# Substitutions in a minibinder against a very-short-patch-repair endonuclease

The target is a very-short-patch-repair endonuclease from Flavobacteriaceae.

Target sequence: MHGEAKSDKFAFAEYLRKNATPEETKLWEYLKQRPKGYKFRRQHPFNDYILDFYCHRAKLSIEIDGPIHSTQKQYDKDRTSVINEYGISEIRFSNEEIRTNFRKVKETIIATITSITKNHSL

Starting binder sequence: MSKRLIELLELRRRYRRMLAMLQVQYEEEMSLPESERNKEIVEFLEKSIARFKRLIKEVEELIKKEAAQ

Computed backbone of the complex, before any changes:
Amino acid sequence: MHGEAKSDKFAFAEYLRKNATPEETKLWEYLKQRPKGYKFRRQHPFNDYILDFYCHRAKLSIEIDGPIHSTQKQYDKDRTSVINEYGISEIRFSNEEIRTNFRKVKETIIATITSITKNHSL
Amino acid sequence: MSKRLIELLELRRRYRRMLAMLQVQYEEEMSLPESERNKEIVEFLEKSIARFKRLIKEVEELIKKEAAQ
């Protein structure tokens, strides 16, 4: 059994998963099924940032907009700038869109994947 | 405690959180059969883990220097 460093790592990861919002949970329940065969990873670290959901094959980040705080607003802008420099596309959904129009959320995700991968199939 | 020291301690905490997330995702990817692993993701995680270990070491040295003033 490993020491305190391993315990801290697992406790932090478990905390993030336990504290997922209902909207994050709802979206993950869909994405974990690998829509159109695309694997998503949640809470994916990238550079100095954490992406809510990331699909490497499509180079697509999906973010859920939470309550806005001034420090989080600048962090989000910096993250978007960095991931765009690496060719990662970003789409964002509000909690309300997840709760009240999830069919459209799913349609948007699929259309985005299709658009991105169509450009690469030539 | 100086403002600089507070900022360094917060930076170290952020880097430690990033390293922990990277290590968990690395372990999750390596738990897959080799045929299911994404080599680009594995390489990214390995490089990022090494990077954050260096950043933490550098921040820890700065913390020691600031605390000695």

Every binding outcome here is computed from a predicted structure, and neither is measured.

## Met18Phe + Ala50Glu

The binder's Met18, in helix 1, rests against target Pro45, Asp48, Tyr49 and Ile50, while Ala50, in helix 2, makes no lasting contact. The Met18Phe + Ala50Glu variant is predicted to bind less tightly than the starting design, which remains the incumbent. No reliable binding geometry emerges. A rigid ring may fit poorly where methionine can bend, although the glutamate could also contribute.

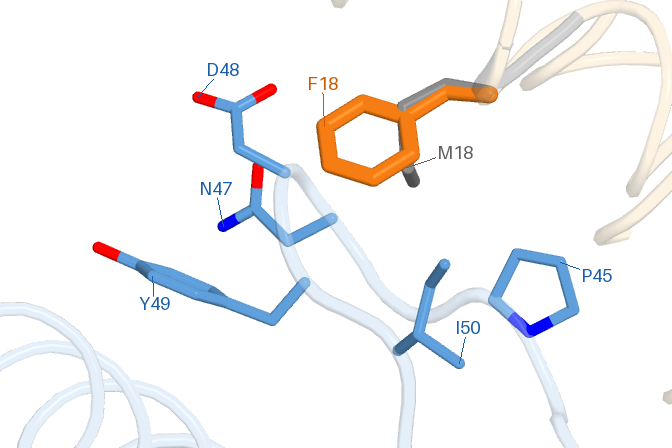
Met18Phe overlaid on the earlier pose near target Pro45, Asp48, Tyr49 and Ile50, with the old side chain gray, the new one orange and target residues blue. Dashes in these pictures mark polar contacts in a single prediction; the discussion ignores those that don't recur across predictions.

## Val24Leu

Val24, in binder helix 1, touches target Lys9 and Ala13. With Val24Leu, modelled binding is on par with that of the incumbent, and valine stays. Leucine keeps only the Ala13 contact, so its extra carbon appears to add little.

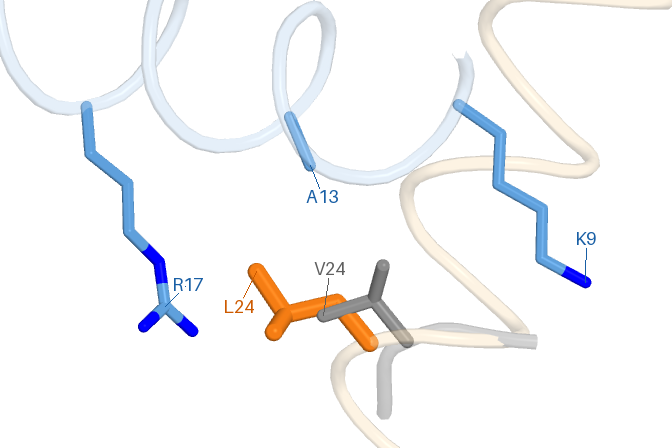
Val24Leu beside target Lys9, Ala13 and Arg17.

## Arg17Asn + Glu27Asp

In binder helix 1, Arg17 lies against target Phe12, and Glu27 forms a salt bridge with target Lys9. Predicted affinity after Arg17Asn + Glu27Asp is lower, and the pair is dropped. The binder's placement becomes uncertain, perhaps because one or both shorter side chains cannot reach their partners.

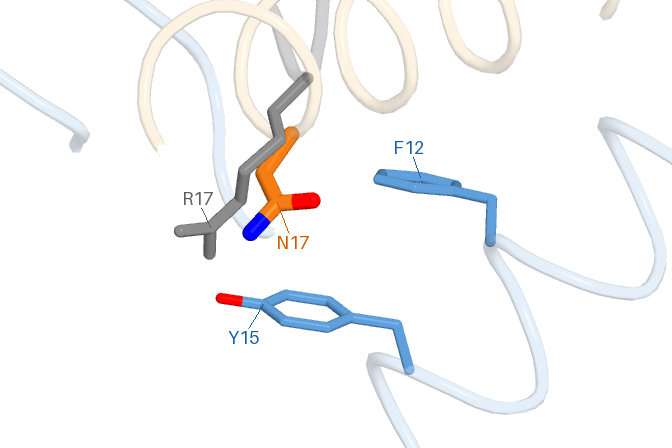
Arg17Asn near target Phe12 and Tyr15.

## Asn38Glu

Asn38, in the loop between the binder's helices, only grazes target Arg41 and His56. Asn38Glu is expected to improve binding, and this variant becomes the incumbent. Glutamate forms a salt bridge with Arg41 and settles against His56. The added charge pairing probably outweighs the loss of a hydrogen bond from binder Gln25 to the backbone of target Arg42.

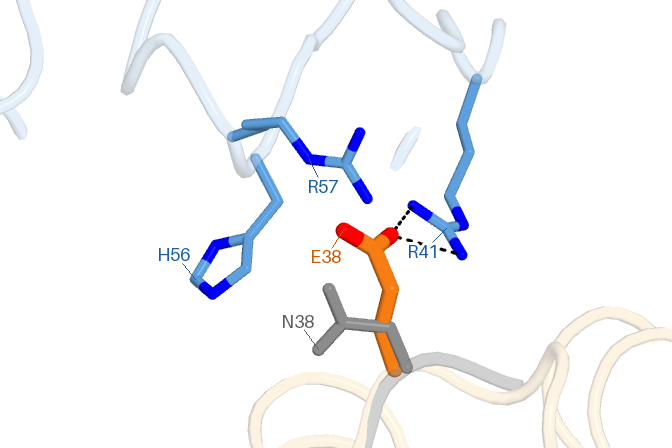
Asn38Glu with target Arg41, His56 and Arg57.

## Met21Glu + Arg51Ala

Met21, in binder helix 1, nestles among target Phe12, Leu16, Gln43, Pro45 and Ile50, while Arg51, in helix 2, pairs with target Asp48. Introducing Met21Glu + Arg51Ala brings a steep decline in predicted binding, so the incumbent stands. The complex cannot be modelled with confidence. Burying a charge in a largely nonpolar patch is a likely cost, inseparable here from removing the salt bridge.

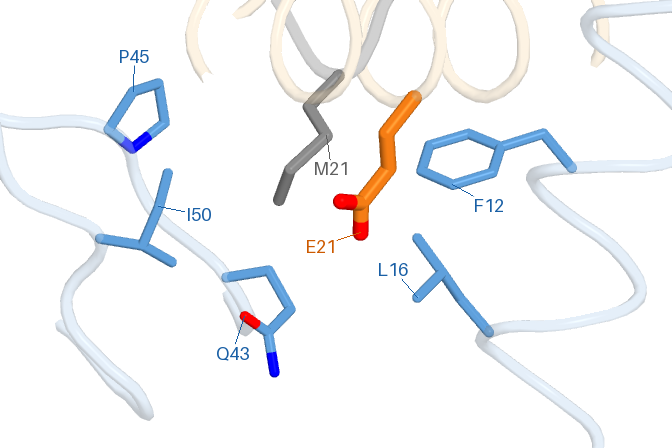
Met21Glu among target Phe12, Leu16, Gln43, Pro45 and Ile50.

## Gln25Phe + Glu38Asp

Gln25, in binder helix 1, hydrogen-bonds to target His44 and the Gln43 backbone, and the loop's Glu38 engages target Arg41 and His56. Were the binder to take on Gln25Phe + Glu38Asp, the predicted result would be a large loss of binding, so the pair is set aside. No dependable pose shows why. Aspartate may be too short for the salt bridge, but neither substitution is tested alone.

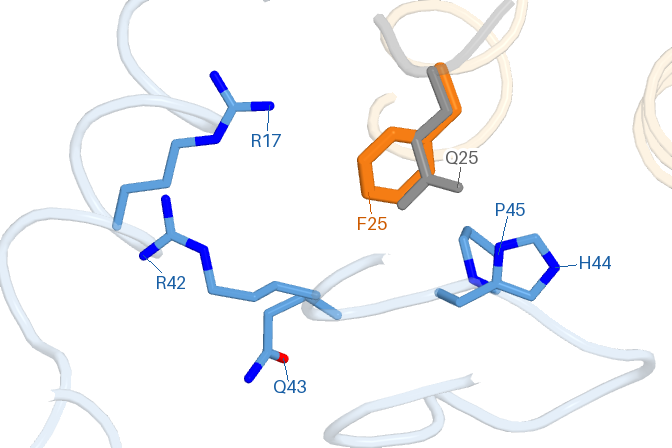
Gln25Phe near target Arg42, Gln43, His44 and Pro45.

## Glu28Tyr + Glu29Tyr

Late in binder helix 1, Glu28 and Glu29 form salt bridges with target Arg17 and Arg41, respectively. The Glu28Tyr + Glu29Tyr variant is computed to bind far less tightly than the incumbent, and both glutamates stay. Its docking is unresolved. Neutral rings presumably make poor replacements for carboxylates along this basic surface.

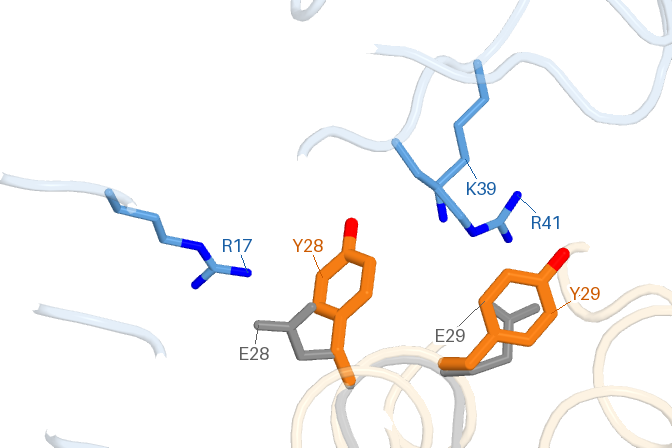
Glu28Tyr + Glu29Tyr overlaid on the earlier pose near target Arg17, Lys39 and Arg41.

## Ile41Ser

Ile41, in binder helix 2, leans on target Arg41 and His56. With Ile41Ser, modelled binding is weaker than that of the incumbent, which is retained. Serine hydrogen-bonds to Arg41 but gives up the packing. Despite some new contacts elsewhere, binder Glu38 and Arg51 lose their salt bridges and Glu40 its hydrogen bond, suggesting that bulk here helps seat the binder.

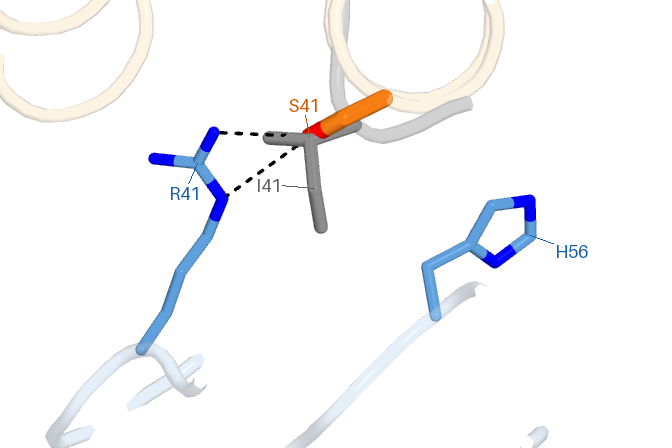
Ile41Ser beside target Arg41 and His56, with the old binder overlaid on the new pose.

## Gln25Tyr

Gln25Tyr replaces the binder amide that hydrogen-bonds to target Gln43 and His44. Predicted affinity turns out lower, and glutamine stays. Tyrosine bonds to the target's Arg42 backbone and touches Gln43 and Pro45, while binder Met21 loses contact with Gln43. Accommodating the hydroxyl may keep the ring from packing well enough to repay the lost bonds.

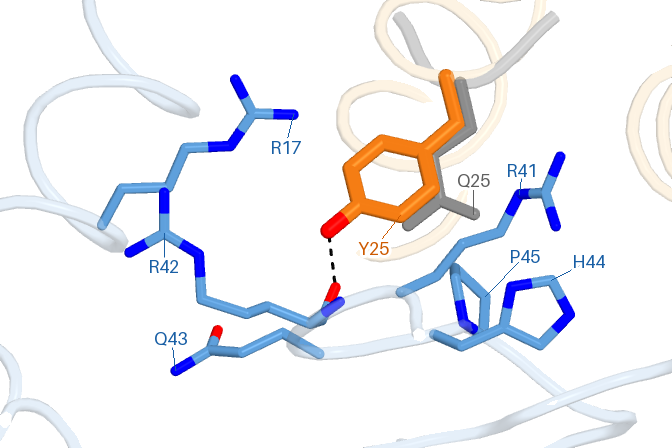
Gln25Tyr with target Arg41, Arg42, Gln43, His44 and Pro45.

## Arg17Val + Phe44Val

Binder Arg17 meets target Phe12, and Phe44, in helix 2, covers target His44, Pro45 and Phe46. Arg17Val + Phe44Val is expected to weaken binding greatly and is not kept. No convincing arrangement is found. Valine offers less surface than either residue and is a poorer helix former, and either property could matter.

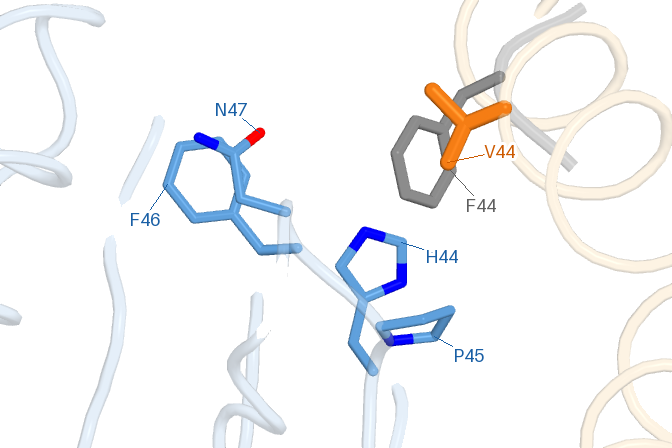
Phe44Val near target His44, Pro45, Phe46 and Asn47.

## Glu38Asn + Ile41Leu

Binder Glu38 and Ile41 both contact target Arg41 and His56. Introducing Glu38Asn + Ile41Leu gives a sharp fall in computed binding, leaving the incumbent in place. The pose is uncertain. Restoring asparagine removes a charge already seen to be favorable, and leucine's different branching may add to the cost.

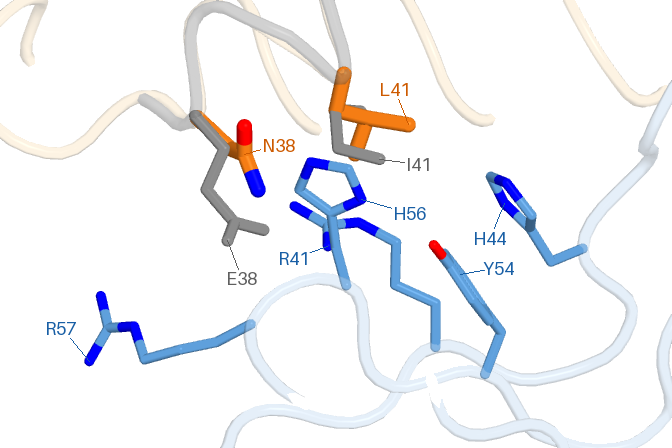
Glu38Asn + Ile41Leu overlaid on the earlier pose near target Arg41, His44, His56 and Arg57.

## Glu38Lys

Glu38Lys reverses the charge of the binder loop residue paired with target Arg41. Were the binder to adopt it, a large loss of binding would be predicted, so glutamate stays. The variant has no well-defined placement, plausibly because target Arg41 and nearby basic residues repel the lysine.

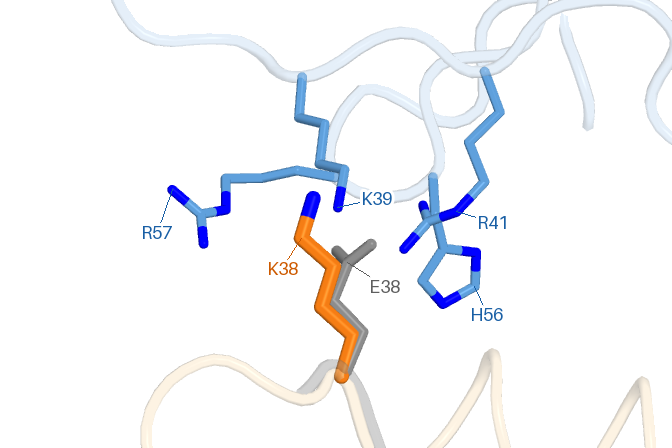
Glu38Lys overlaid on the earlier pose near target Lys39, Arg41, His56 and Arg57.

## Glu29Gln + Ile41Leu

Binder Glu29 pairs with target Arg41, which binder Ile41 also touches. The Glu29Gln + Ile41Leu variant is predicted to bind far less tightly than the incumbent and is discarded. It yields no trustworthy complex. Neutralizing the glutamate may be responsible, but both variants containing Ile41Leu fare badly, so leucine is also suspect.

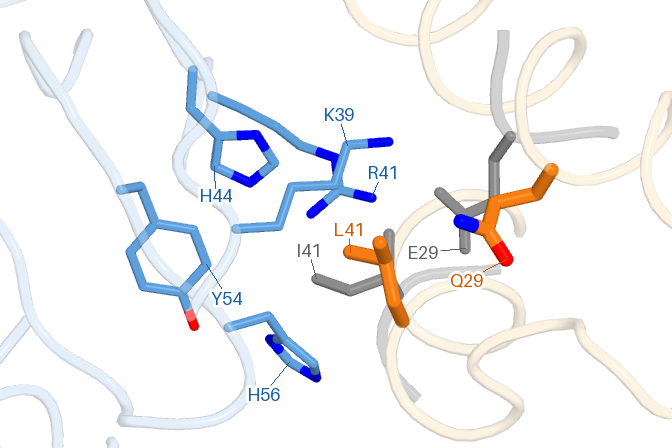
Glu29Gln + Ile41Leu with target Lys39, Arg41, His44 and His56.

## Ile41Tyr + Leu45Glu

In binder helix 2, Ile41 contacts target Arg41 and His56, while Leu45, a turn away, has no consistent partner. With Ile41Tyr + Leu45Glu, modelled binding is stronger, and both substitutions enter the incumbent.

Tyrosine preserves the old packing and extends it to target His44, to which both new residues hydrogen-bond. Binder Gln25 regains its bond to the target's Arg42 backbone, although binder Glu40 lets go of His56. Fuller engagement of His44 probably explains the gain, which belongs to the pair.

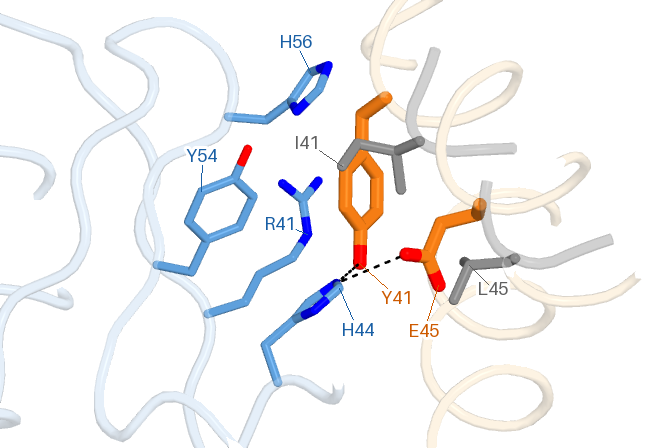
Ile41Tyr + Leu45Glu with target Arg41, His44, Tyr54 and His56.

## Gln25Asn + Glu28Trp

Binder Gln25 now bonds to target His44 and the Arg42 and Gln43 backbone, while Glu28 pairs with target Arg17. Predicted affinity following Gln25Asn + Glu28Trp is much lower, and the incumbent holds. Asparagine merely brushes target His44 and Pro45, and tryptophan scarcely reaches target Lys39. The hydrogen bonds and salt bridge thus seem to disappear without compensating packing.

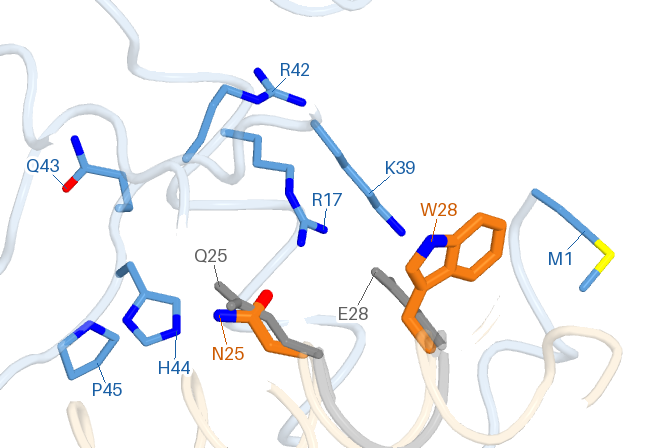
Gln25Asn + Glu28Trp near target Arg17, Lys39, Arg42, Gln43, His44 and Pro45.

## Leu22Tyr + Gln25Phe

Leu22, in binder helix 1, touches target Pro45, next to the hydrogen bonds that Gln25 makes with target Arg42, Gln43 and His44. Leu22Tyr + Gln25Phe is expected to improve binding, and the variant becomes the incumbent.

Tyrosine retains the Pro45 contact and bonds to the backbone of target Phe46 and Asn47. Phenylalanine fits among target Phe12, Arg41, Gln43, His44 and Pro45, apparently trading polar bonds for broad packing. Gln25Phe fares poorly alongside Glu38Asp in an earlier background, so its value may depend on its neighbors, or Tyr22 may supply much of the gain.

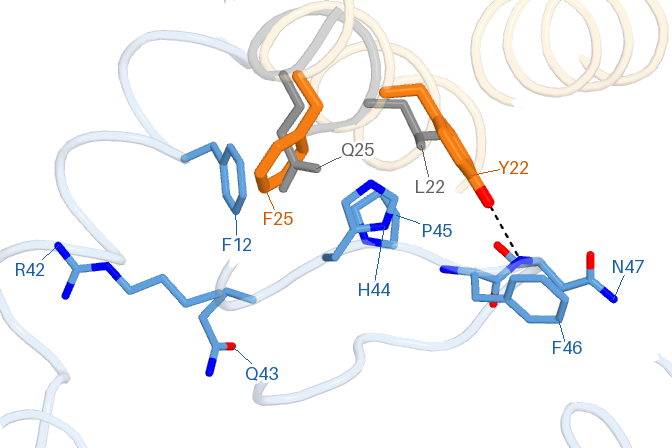
Leu22Tyr + Gln25Phe with target Phe12, Gln43, His44, Pro45, Phe46 and Asn47.

## Tyr22Val + Glu38Gln

Binder Tyr22 engages target Pro45 and the adjoining backbone, and Glu38 now bridges target Arg41 and Arg57. Introducing Tyr22Val + Glu38Gln produces a decline in predicted binding, so neither is kept. Valine touches Pro45 without the hydrogen bonds, and glutamine only skims target His56 and Arg57. Binder Glu29 and Glu45 also lose their links to target Lys39 and His44, respectively. These polar losses likely outweigh the contacts gained elsewhere.

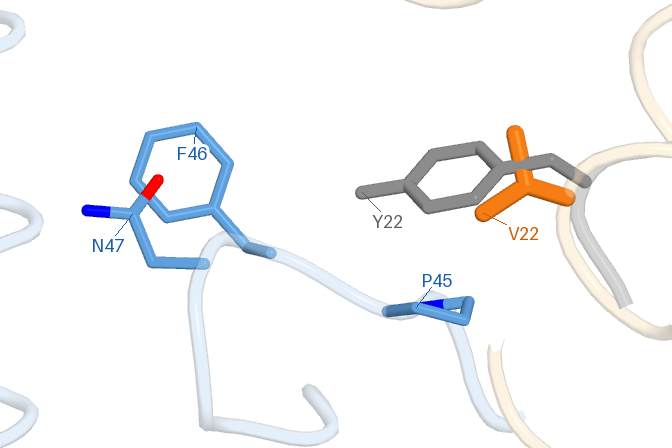
Tyr22Val beside target Pro45, Phe46 and Asn47.

## Phe25Asn

Binder Phe25 sits among target Phe12, Arg41, Gln43, His44 and Pro45. Were the binder to take on Phe25Asn, the computed result would be a large loss of binding, so phenylalanine stays. Asparagine makes only glancing contact with His44 and Pro45. The binder shifts, and its Ala20, Gln23 and Val24 lose packing against target Asp8 or Lys9, suggesting that the ring helps anchor helix 1.

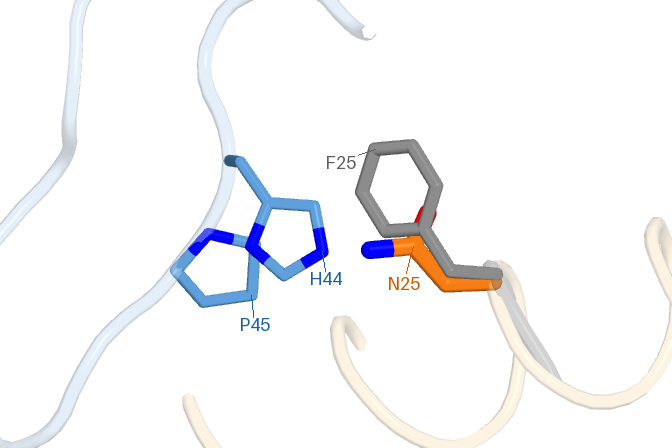
Phe25Asn near target His44 and Pro45, with the old binder overlaid on the new pose.

## What the predictions favor

The best design carries Leu22Tyr + Gln25Phe + Asn38Glu + Ile41Tyr + Leu45Glu. It is predicted to bind far better than the start, through a confidently modelled interface.

Final binder sequence: MSKRLIELLELRRRYRRMLAMYQVFYEEEMSLPESEREKEYVEFEEKSIARFKRLIKEVEELIKKEAAQ

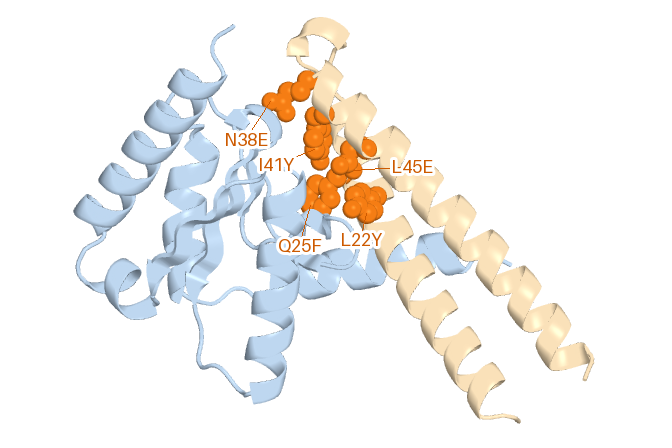
The final complex, with the target pale blue, the binder pale orange and side chains that differ from the start as orange spheres.

The predictions favor nonpolar coverage around target Phe12 and Pro45, supplied by binder Met18, Met21, Val24 and Phe25, with Phe44 over target His44 and Phe46. Tyrosines at binder positions 22 and 41 combine packing with hydrogen bonds, and Glu45 joins Tyr41 at target His44. Acidic residues suit the surrounding basic surface: binder Glu27 meets target Lys9, Glu29 meets Lys39 and Arg41, and Glu38 meets Arg41 and Arg57.

Single substitutions argue most directly against lysine or asparagine at binder position 38, serine at 41, and asparagine or tyrosine at 25, each in the background tested. Paired substitutions warn, less specifically, against a charge at 21, a ring at 18, leucine at 41, smaller side chains at 17, 22 or 44, and shortening or neutralizing the glutamates that face the target's lysines and arginines.